# Reading a nanobody interface on a PIN domain, one step at a time

The target is a PIN domain-containing protein from Halobacteriales, and the sequence shown may be one domain of it. PIN domains are best known as nucleases that cut RNA.

Target sequence: MNCLDSSFLIDYLNGRSAAQTFLDDHPTEAFYTPSLVLFELYDGLVEHTDRMLDEFDDSLDWVTPMPFTAASSREAIKIKQELKANGTPVNLKDVFIAGTVREVGGTIVTRDGHFEHIEGLPVENY

The site combines helix residues (S7, I10, D11, L13, N14, L41, G44, L45, H48, E55, F56, S59) with loop residues (G15, R16, T49, R51, M52, R111). It offers greasy patches around I10, L13, L45 and F56, edged by polar groups and charges of both signs.

The binder is a nanobody, numbered sequentially along the chain shown.

Starting binder sequence: QVQLVESGGGLVQAGGSLRLSCAASGSDFNIIIMGWYRQAPGKQRELVAAIVLSIGTEYADSVKGRFTLSRDNAKNTVYLQMNSLKPEDTAVYYCNVKSDGDYWGQGTQVTVSS

Folding the sequences together gives this model.
């Protein structure tokens, strides 16, 4: 289950070739993104016109949003405890995203190092 | 963290041209918006132009047709070509990048003499 994070979606929407190459290498797969990733991107766009939000949504009509649920929340709190136990600084946004993905057994597709410290969460670079 | 390097400001006669540039650098940053704001003495900072992902470009009404914003994605650099400059374009121009936060350049003075 390929779960796209903010870095991937931004690279794709900026026309960067690494993101397109990844999609070309996976032509029959379904792609997902945590709803908190969408919130991050909407938060960056909200000060501009509604046309930009509509075009953003249209550009990602091939991506299925993943909800943040009670189960996601329980998984996120486990991740937070694991990071505290090993002394890793806690970023709540990353914890919520990782909780959403790890709870369903998904893989995060990213170029960022933010998820490397989270055990039991597969990370695919592109 | 994002670091911004601005260049290209200066003094120019009315009707002249200037080109501003702003290069963004940093590790693991994700640029959503790159653009320019300006602030004249005694006025509020106002949007001049912004590129939003590859979705579109916005311009202030006062600069449409005279200013062109472009981006070199490989260099994370945005350029503002300012043509047909007027004395009312005199301001400090600030590069703005929105990513994981909201980042501002140090500002570059543009002065248009009549």
């Amino acid at each position: 289950m390929n779960c796209l994070d903010s870095s991937f979606l931004i690279d794709y929407l900026n026309g960067r070739s690494a993101a397109q190459t990844f999609l070309d290498d996976h032509p029959t797969e379904a792609f997902y993104t945590p709803s908190l990733v969408l919130f991050e991107l909407y938060d960056g766009l909200v000060e501009h016109t509604d046309r930009m939000l509509d075009e953003f949504d249209d550009s990602l009509d091939w991506v299925t949003p993943m909800p943040f649920t009670a189960a996601s929340s329980r998984e996120a709190i486990k991740i937070k405890q694991e990071l505290k136990a090993n002394g890793t600084p806690v970023n709540l946004k990353d914890v919520f995203i990782a909780g959403t993905v790890r709870e369903v057994g998904g893989t995060i597709v990213t170029r960022d190092g933010h998820f490397e410290h989270i055990e039991g969460l597969p990370v695919e670079n592109y | 963290q994002v670091q911004l390097v601005e260049s290209g400001g200066g003094l120019v006669q009315a009707g002249g041209s200037l080109r501003l540039s702003c290069a963004a650098s940093g590790s693991d940053f994700n640029i959503i918006i790159m653009g320019w704001y300006r602030q004249a003495p005694g006025k509020q900072r106002e949007l001049v132009a912004a590129i939003v992902l590859s979705i579109g470009t916005e311009y202030a009404d006062s600069v449409k047709g005279r200013f062109t914003l472009s981006r070199d994605n490989a260099k994370n650099t945005v350029y503002l070509q300012m043509n047909s400059l007027k004395p009312e374009d005199t301001a400090v121009y600030y590069c703005n990048v929105k990513s994981d936060g909201d980042y501002w350049g140090q500002g570059t003075q543009v002065t248009v003499s009549s």

Its first two binding loops, CDR1 and CDR2, do most of the work. I32, L53 and I55 lie on nonpolar parts of the target, while N30, S54 and several framework residues hydrogen-bond to it. Structures and binding effects alike are computed, not measured in a laboratory. Every substitution below is in the binder, and each step is compared with the parent sequence, the best design so far.

1. What happens when CDR2 and CDR3 change together, with I55L + K98E? Computed binding goes down, and the parent sequence stays. I55 rests on the target's M52, E55 and F56; L55 keeps only E55 and F56. K98 has little contact, but E98 sits near the target's E47, and S54 loses its packing on N14. Repulsion between the two negative charges may contribute, though the pair cannot be separated.

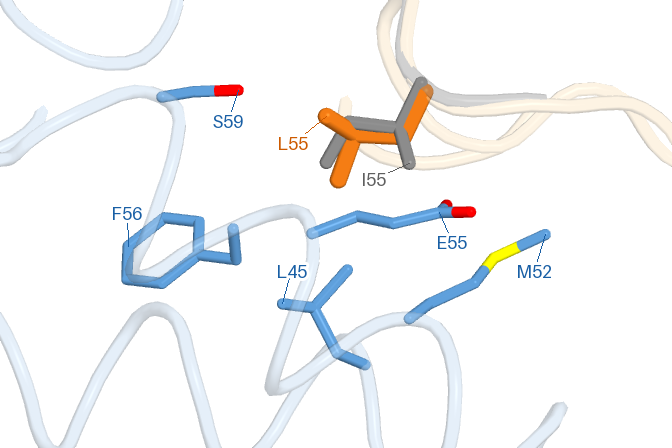
Close-up of I55L, with the old side chain gray, the new one orange and target residues L45, M52, E55, F56 and S59 blue. These views use one predicted model apiece and draw its polar contacts as dashes; the text follows the consensus of the predictions, so the two can differ.

2. What do N30V + I33N + S54I do, the first two in CDR1 and the last in CDR2? Computed binding drops sharply, so the parent sequence is kept. N30 touches the target's S7 and I10 and hydrogen-bonds to R111 and D112; I33 lies on H48; S54 hydrogen-bonds to the backbone of L13 and N14. The model places none of the three replacements reliably. Two polar side chains become nonpolar and one nonpolar side chain becomes polar, which probably suits these surroundings poorly.

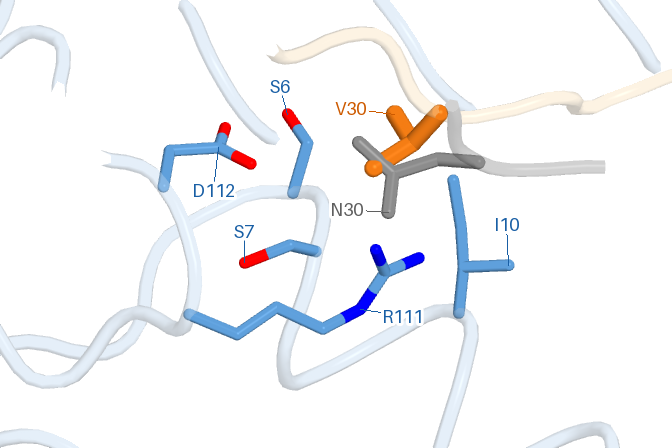
Close-up of N30V, with target residues S6, S7, I10, R111 and D112.

3. How does the CDR2 position 55 respond to a positive charge, in I55K? Computed binding goes down, and the parent sequence remains. I55 covers the target's M52, E55 and F56, whereas K55 has no dependable modelled position. A likely reason is that a charged side chain gives up the nonpolar match with M52 and F56, even with the acidic E55 nearby.

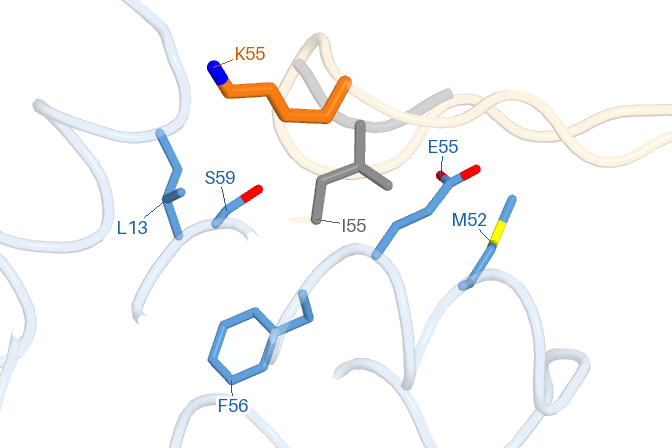
Close-up of I55K, with target residues L13, M52, E55, F56 and S59.

4. What follows from I32L + S54R + K98R, one substitution in each binding loop? Computed binding holds about level, and the parent sequence is not replaced. L32 keeps the contacts of I32 with the target's I10 and G44. R54 keeps its backbone pairing with L13 but loses the side-chain hydrogen bonds to the backbone of L13 and N14. R98 gains a salt bridge with E47 and a hydrogen bond to the backbone of G44. These gains and losses may offset each other.

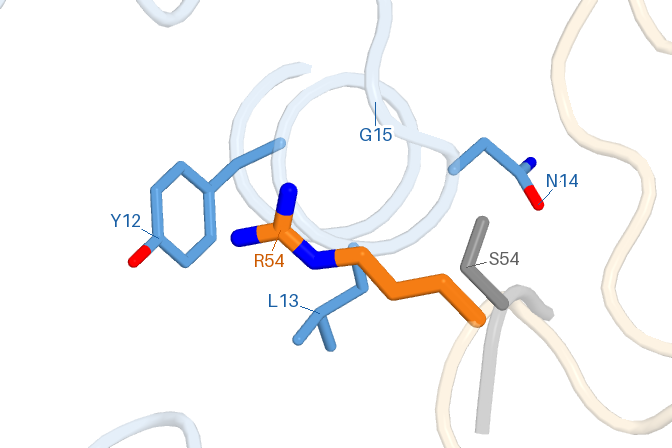
Close-up of S54R, with target residues Y12, L13, N14 and G15.

5. What does S54N alone do in CDR2? Computed binding goes up, and N54 joins the parent sequence. S54 hydrogen-bonds through its side chain to the backbone of the target's L13 and N14. N54 keeps the bond to N14, loses the one to L13, and packs against both residues; the backbone pairing with L13 survives. The larger side chain, still polar, probably fills this spot better.

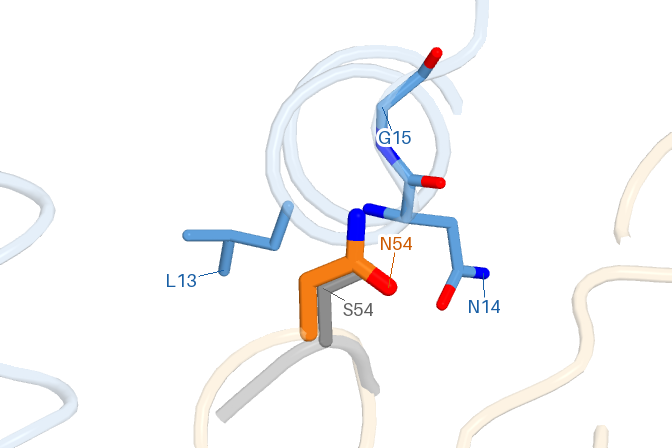
Close-up of S54N, with target residues L13, N14 and G15.

6. What is the effect of I31V + L53S, in CDR1 and CDR2? Computed binding goes down, and the parent sequence stands. V31 keeps the backbone hydrogen bond that I31 makes to the target's N14. L53 lies on L13 and F56; S53 keeps L13, loses F56 and gains a hydrogen bond to N14. A small polar side chain on this greasy patch is a plausible cause, although the two substitutions were made together.

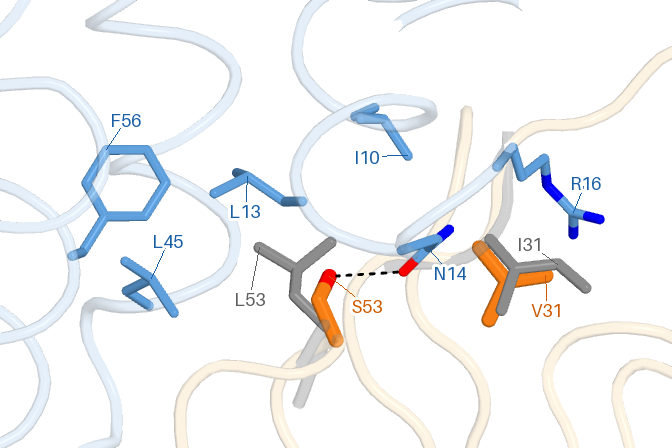
Close-up of L53S and I31V, with target residues I10, L13, N14, R16, L45 and F56.

7. What do I32L + L53I + G56K bring to CDR1 and CDR2? Computed binding falls sharply, and the parent sequence is unchanged. Yet the contacts look fuller: L32 adds the target's G44 to I10, I53 adds L45 to L13 and F56, and K56 settles on M52, which G56 hardly reaches. The contacts do not explain this loss, a reminder that more of them need not mean stronger predicted binding.

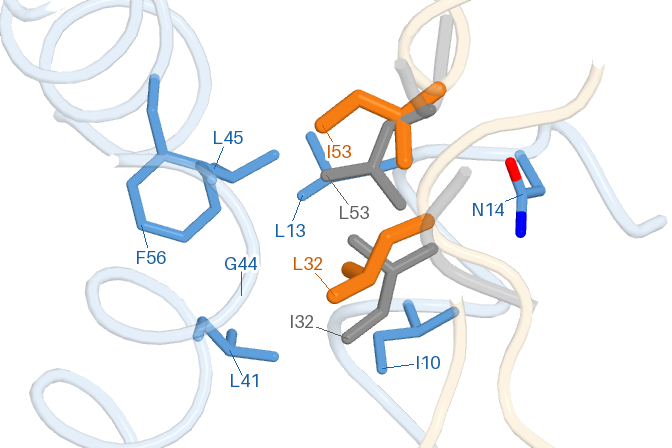
Close-up of L53I and I32L, with target residues I10, L13, N14, L41, G44, L45 and F56.

8. What if F29L + I55L are made together, in CDR1 and CDR2? Computed binding goes up, and both enter the parent sequence. L29 keeps the backbone hydrogen bond of F29 to the target's R111. I55 touches only F56 in this parent, while L55 reaches E55 as well. Leucine keeps position 55 nonpolar, which fits its place beside F56, but the gain belongs to the pair.

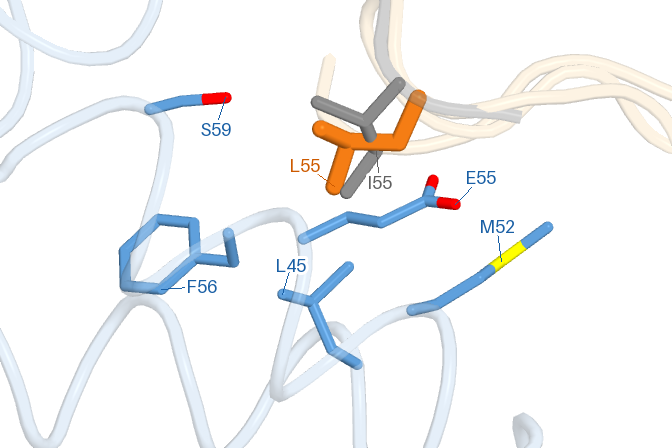
Close-up of I55L, with target residues L45, M52, E55, F56 and S59.

9. How much does the side chain at CDR2 position 52 matter, judged by V52G? Computed binding goes down, and V52 stays. It packs against the target's H48 and M52, and G52 loses both. I33 and L53 each pick up L45, but I31 loses its backbone hydrogen bond to N14 and N54 its backbone pairing with L13. Glycine has no side chain to cover H48 and M52, the likely root of the loss.

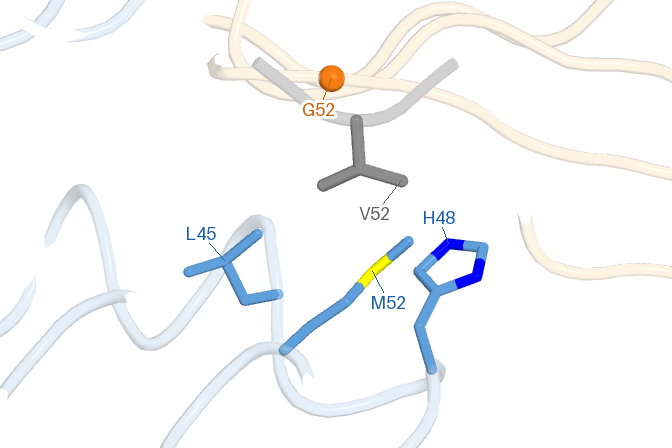
Close-up of V52G, with target residues L45, H48 and M52.

10. What comes of N30D + G56I, in CDR1 and CDR2? Computed binding goes down, and the parent sequence is retained. N30 hydrogen-bonds to the target's R111; D30 forms a salt bridge with it and a hydrogen bond to S7, but also sits near the negative D11 and D112. I56 gains M52 and E55, while N54 loses its contacts with L13. Repulsion from the two aspartates may cancel the benefit of the salt bridge, though I56 could share the blame.

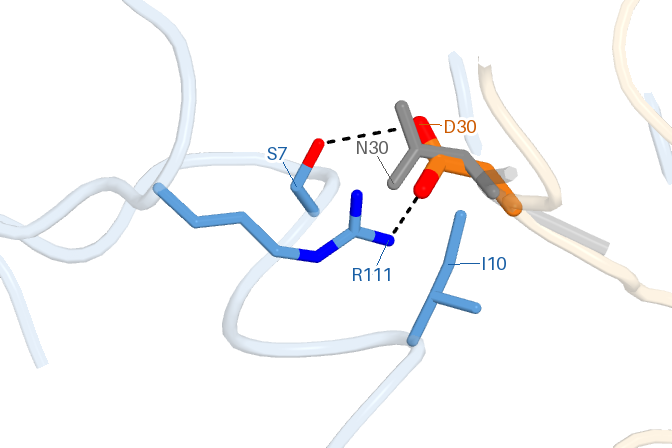
Close-up of N30D, with target residues S7, I10 and R111.

11. What do I32M + L53F + K98L do, one in each binding loop? Computed binding goes up, and all three are carried forward. M32 adds the target's L41 and L45 to I10 and G44. F53 spans I10, L13, L45 and F56, where L53 touches only L13. L98 trades the salt bridge of K98 with E47 for packing on G44 and H48. The larger nonpolar side chains at 32 and 53 suit this greasy surface, but the step cannot say which substitution matters most.

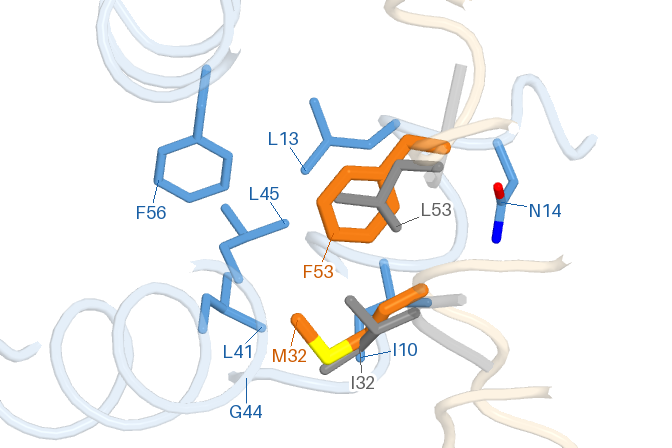
Close-up of L53F and I32M, with target residues I10, L13, N14, L41, G44, L45 and F56.

12. What does lysine do at position 55 now that leucine is there, in L55K? Computed binding goes down, and L55 remains. It covers the target's E55 and F56; K55 leaves both and leans on L13. N54 also loses its backbone pairing with L13. As in step 3, a charged side chain probably replaces the nonpolar cover on F56 poorly.

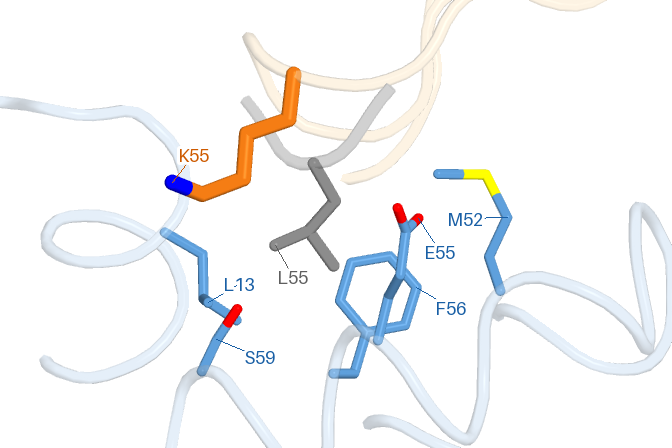
Close-up of L55K, with target residues L13, M52, E55, F56 and S59.

13. Does removing a hydroxyl at the end of CDR2 matter, in Y59F? Computed binding barely moves, and the parent sequence keeps Y59. Neither Y59 nor F59 has a lasting contact with the target, so a small effect is what one would expect.

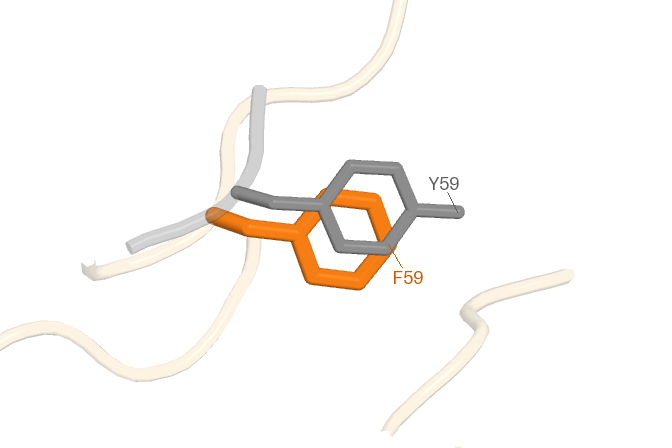
Close-up of Y59F, where no target residue is close enough to be drawn.

14. Can a large aromatic side chain serve at CDR1 position 30, in N30W? Computed binding goes down, and N30 stays. It packs on the target's I10 and hydrogen-bonds to R111. W30 touches more, namely S7, I10, R111 and D112, but without that hydrogen bond. The added bulk apparently does not make up for the lost polar contact.

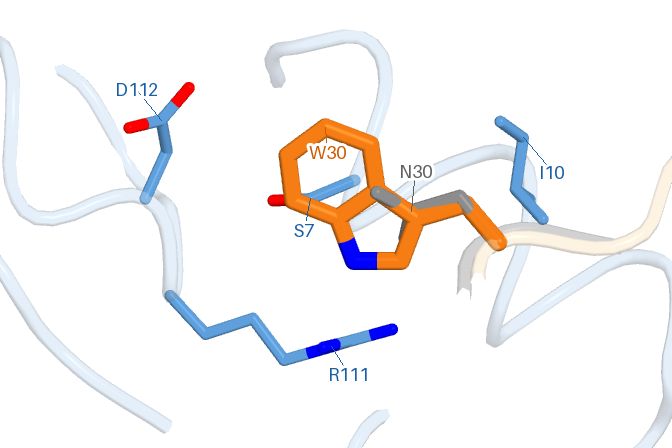
Close-up of N30W, with target residues S7, I10, R111 and D112.

15. What if two side chains are trimmed, with N30G + L55S in CDR1 and CDR2? Computed binding falls sharply, and neither is kept. G30 only brushes the target's I10 and R111, losing the hydrogen bond to R111, and S55 has no lasting contact where L55 covered E55 and F56. D28 gains a salt bridge with R111. Losing contact at two places at once plausibly explains the size of the fall, but their shares are unknown.

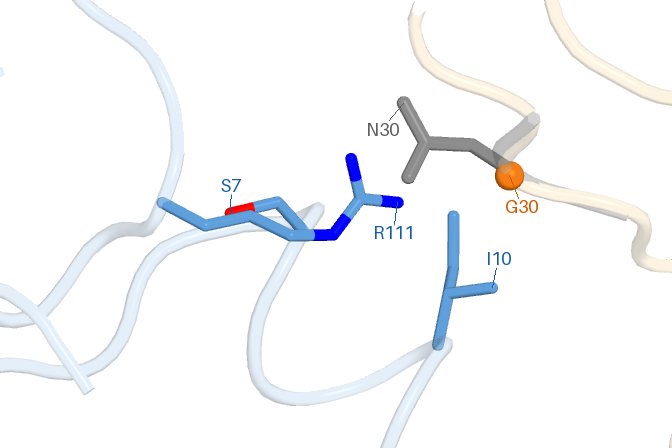
Close-up of N30G, with target residues S7, I10 and R111.

16. How does methionine compare with phenylalanine at CDR2 position 53, in F53M? Computed binding goes up, and M53 joins the parent sequence. F53 touches the target's I10, L13, L45 and F56; M53 keeps I10 and L13, adds N14 and gives up the other two. N54 regains packing on L13 and a side-chain hydrogen bond to its backbone, but loses the one to the backbone of N14. The slimmer, still nonpolar side chain may leave N54 better placed.

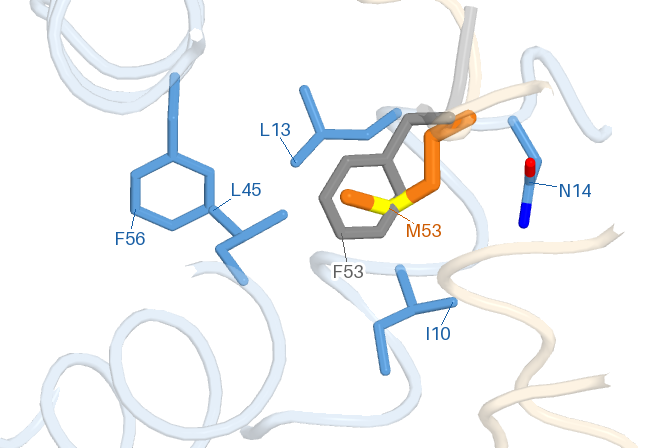
Close-up of F53M, with target residues I10, L13, N14, L45 and F56.

17. Does the shape of the nonpolar side chain at CDR3 position 98 matter, in L98I? Computed binding stays about the same, and L98 is kept. It packs on the target's G44 and H48; I98 keeps both and adds E47. Y37 gains contact with H48, while L55 loses E55 and D102 comes near the like-charged E47. The two side chains are equal in size and similarly nonpolar, which fits the small effect.

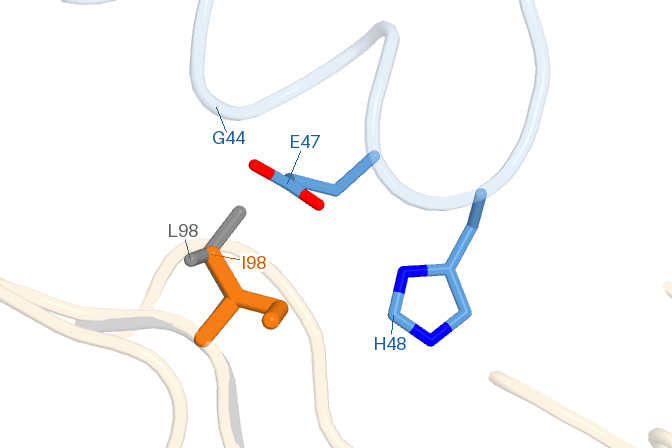
Close-up of L98I, with target residues G44, E47 and H48.

The best design overall is therefore the parent sequence set in step 16. It carries F29L, I32M, L53M, S54N, I55L and K98L, and its computed binding is far above that of the starting binder.

Final binder sequence: QVQLVESGGGLVQAGGSLRLSCAASGSDLNIMIMGWYRQAPGKQRELVAAIVMNLGTEYADSVKGRFTLSRDNAKNTVYLQMNSLKPEDTAVYYCNVLSDGDYWGQGTQVTVSS

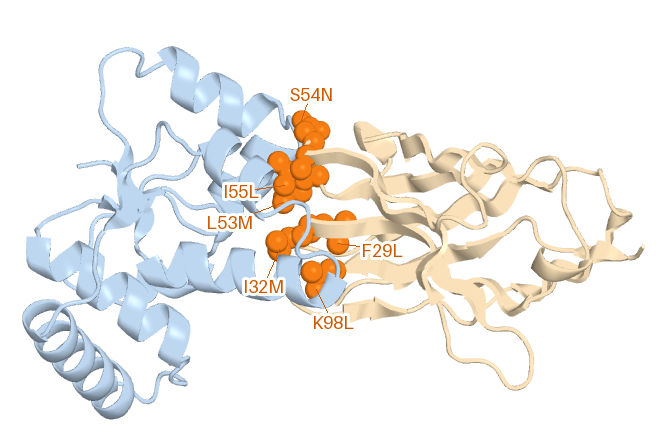
The whole final complex, with the target pale blue, the binder pale orange, and the side chains that differ from the start as orange spheres.

What does this target want from a binder? The predictions favor a nonpolar core with polar contacts around it. At binder position 53, a large, nonpolar side chain is favored: methionine improves on phenylalanine when tested alone, and serine goes with a loss. Not every nonpolar choice works, since isoleucine sits in a combination that falls sharply. Position 32 also accepts methionine, in a combination that rises. Position 55 favors leucine over the target's F56, and lysine there lowers computed binding both times it is tested alone. Position 52 needs a side chain such as valine to cover M52.

Two positions favor asparagine. At 54 it improves on serine by itself, meeting L13 and N14. At 30 it hydrogen-bonds to R111, and all four replacements tried go with losses, though only tryptophan was tested alone. Position 98 does well with leucine or isoleucine against G44 and H48; glutamate, near the target's E47, appears in a losing pair.

The things to avoid are charge over F56, negative charge near the target's own acids, and trimming side chains that cover the surface. Filling position 56 is doubtful, since lysine and isoleucine there both appear in losing combinations. Counting contacts alone is not a safe guide either, as step 7 shows.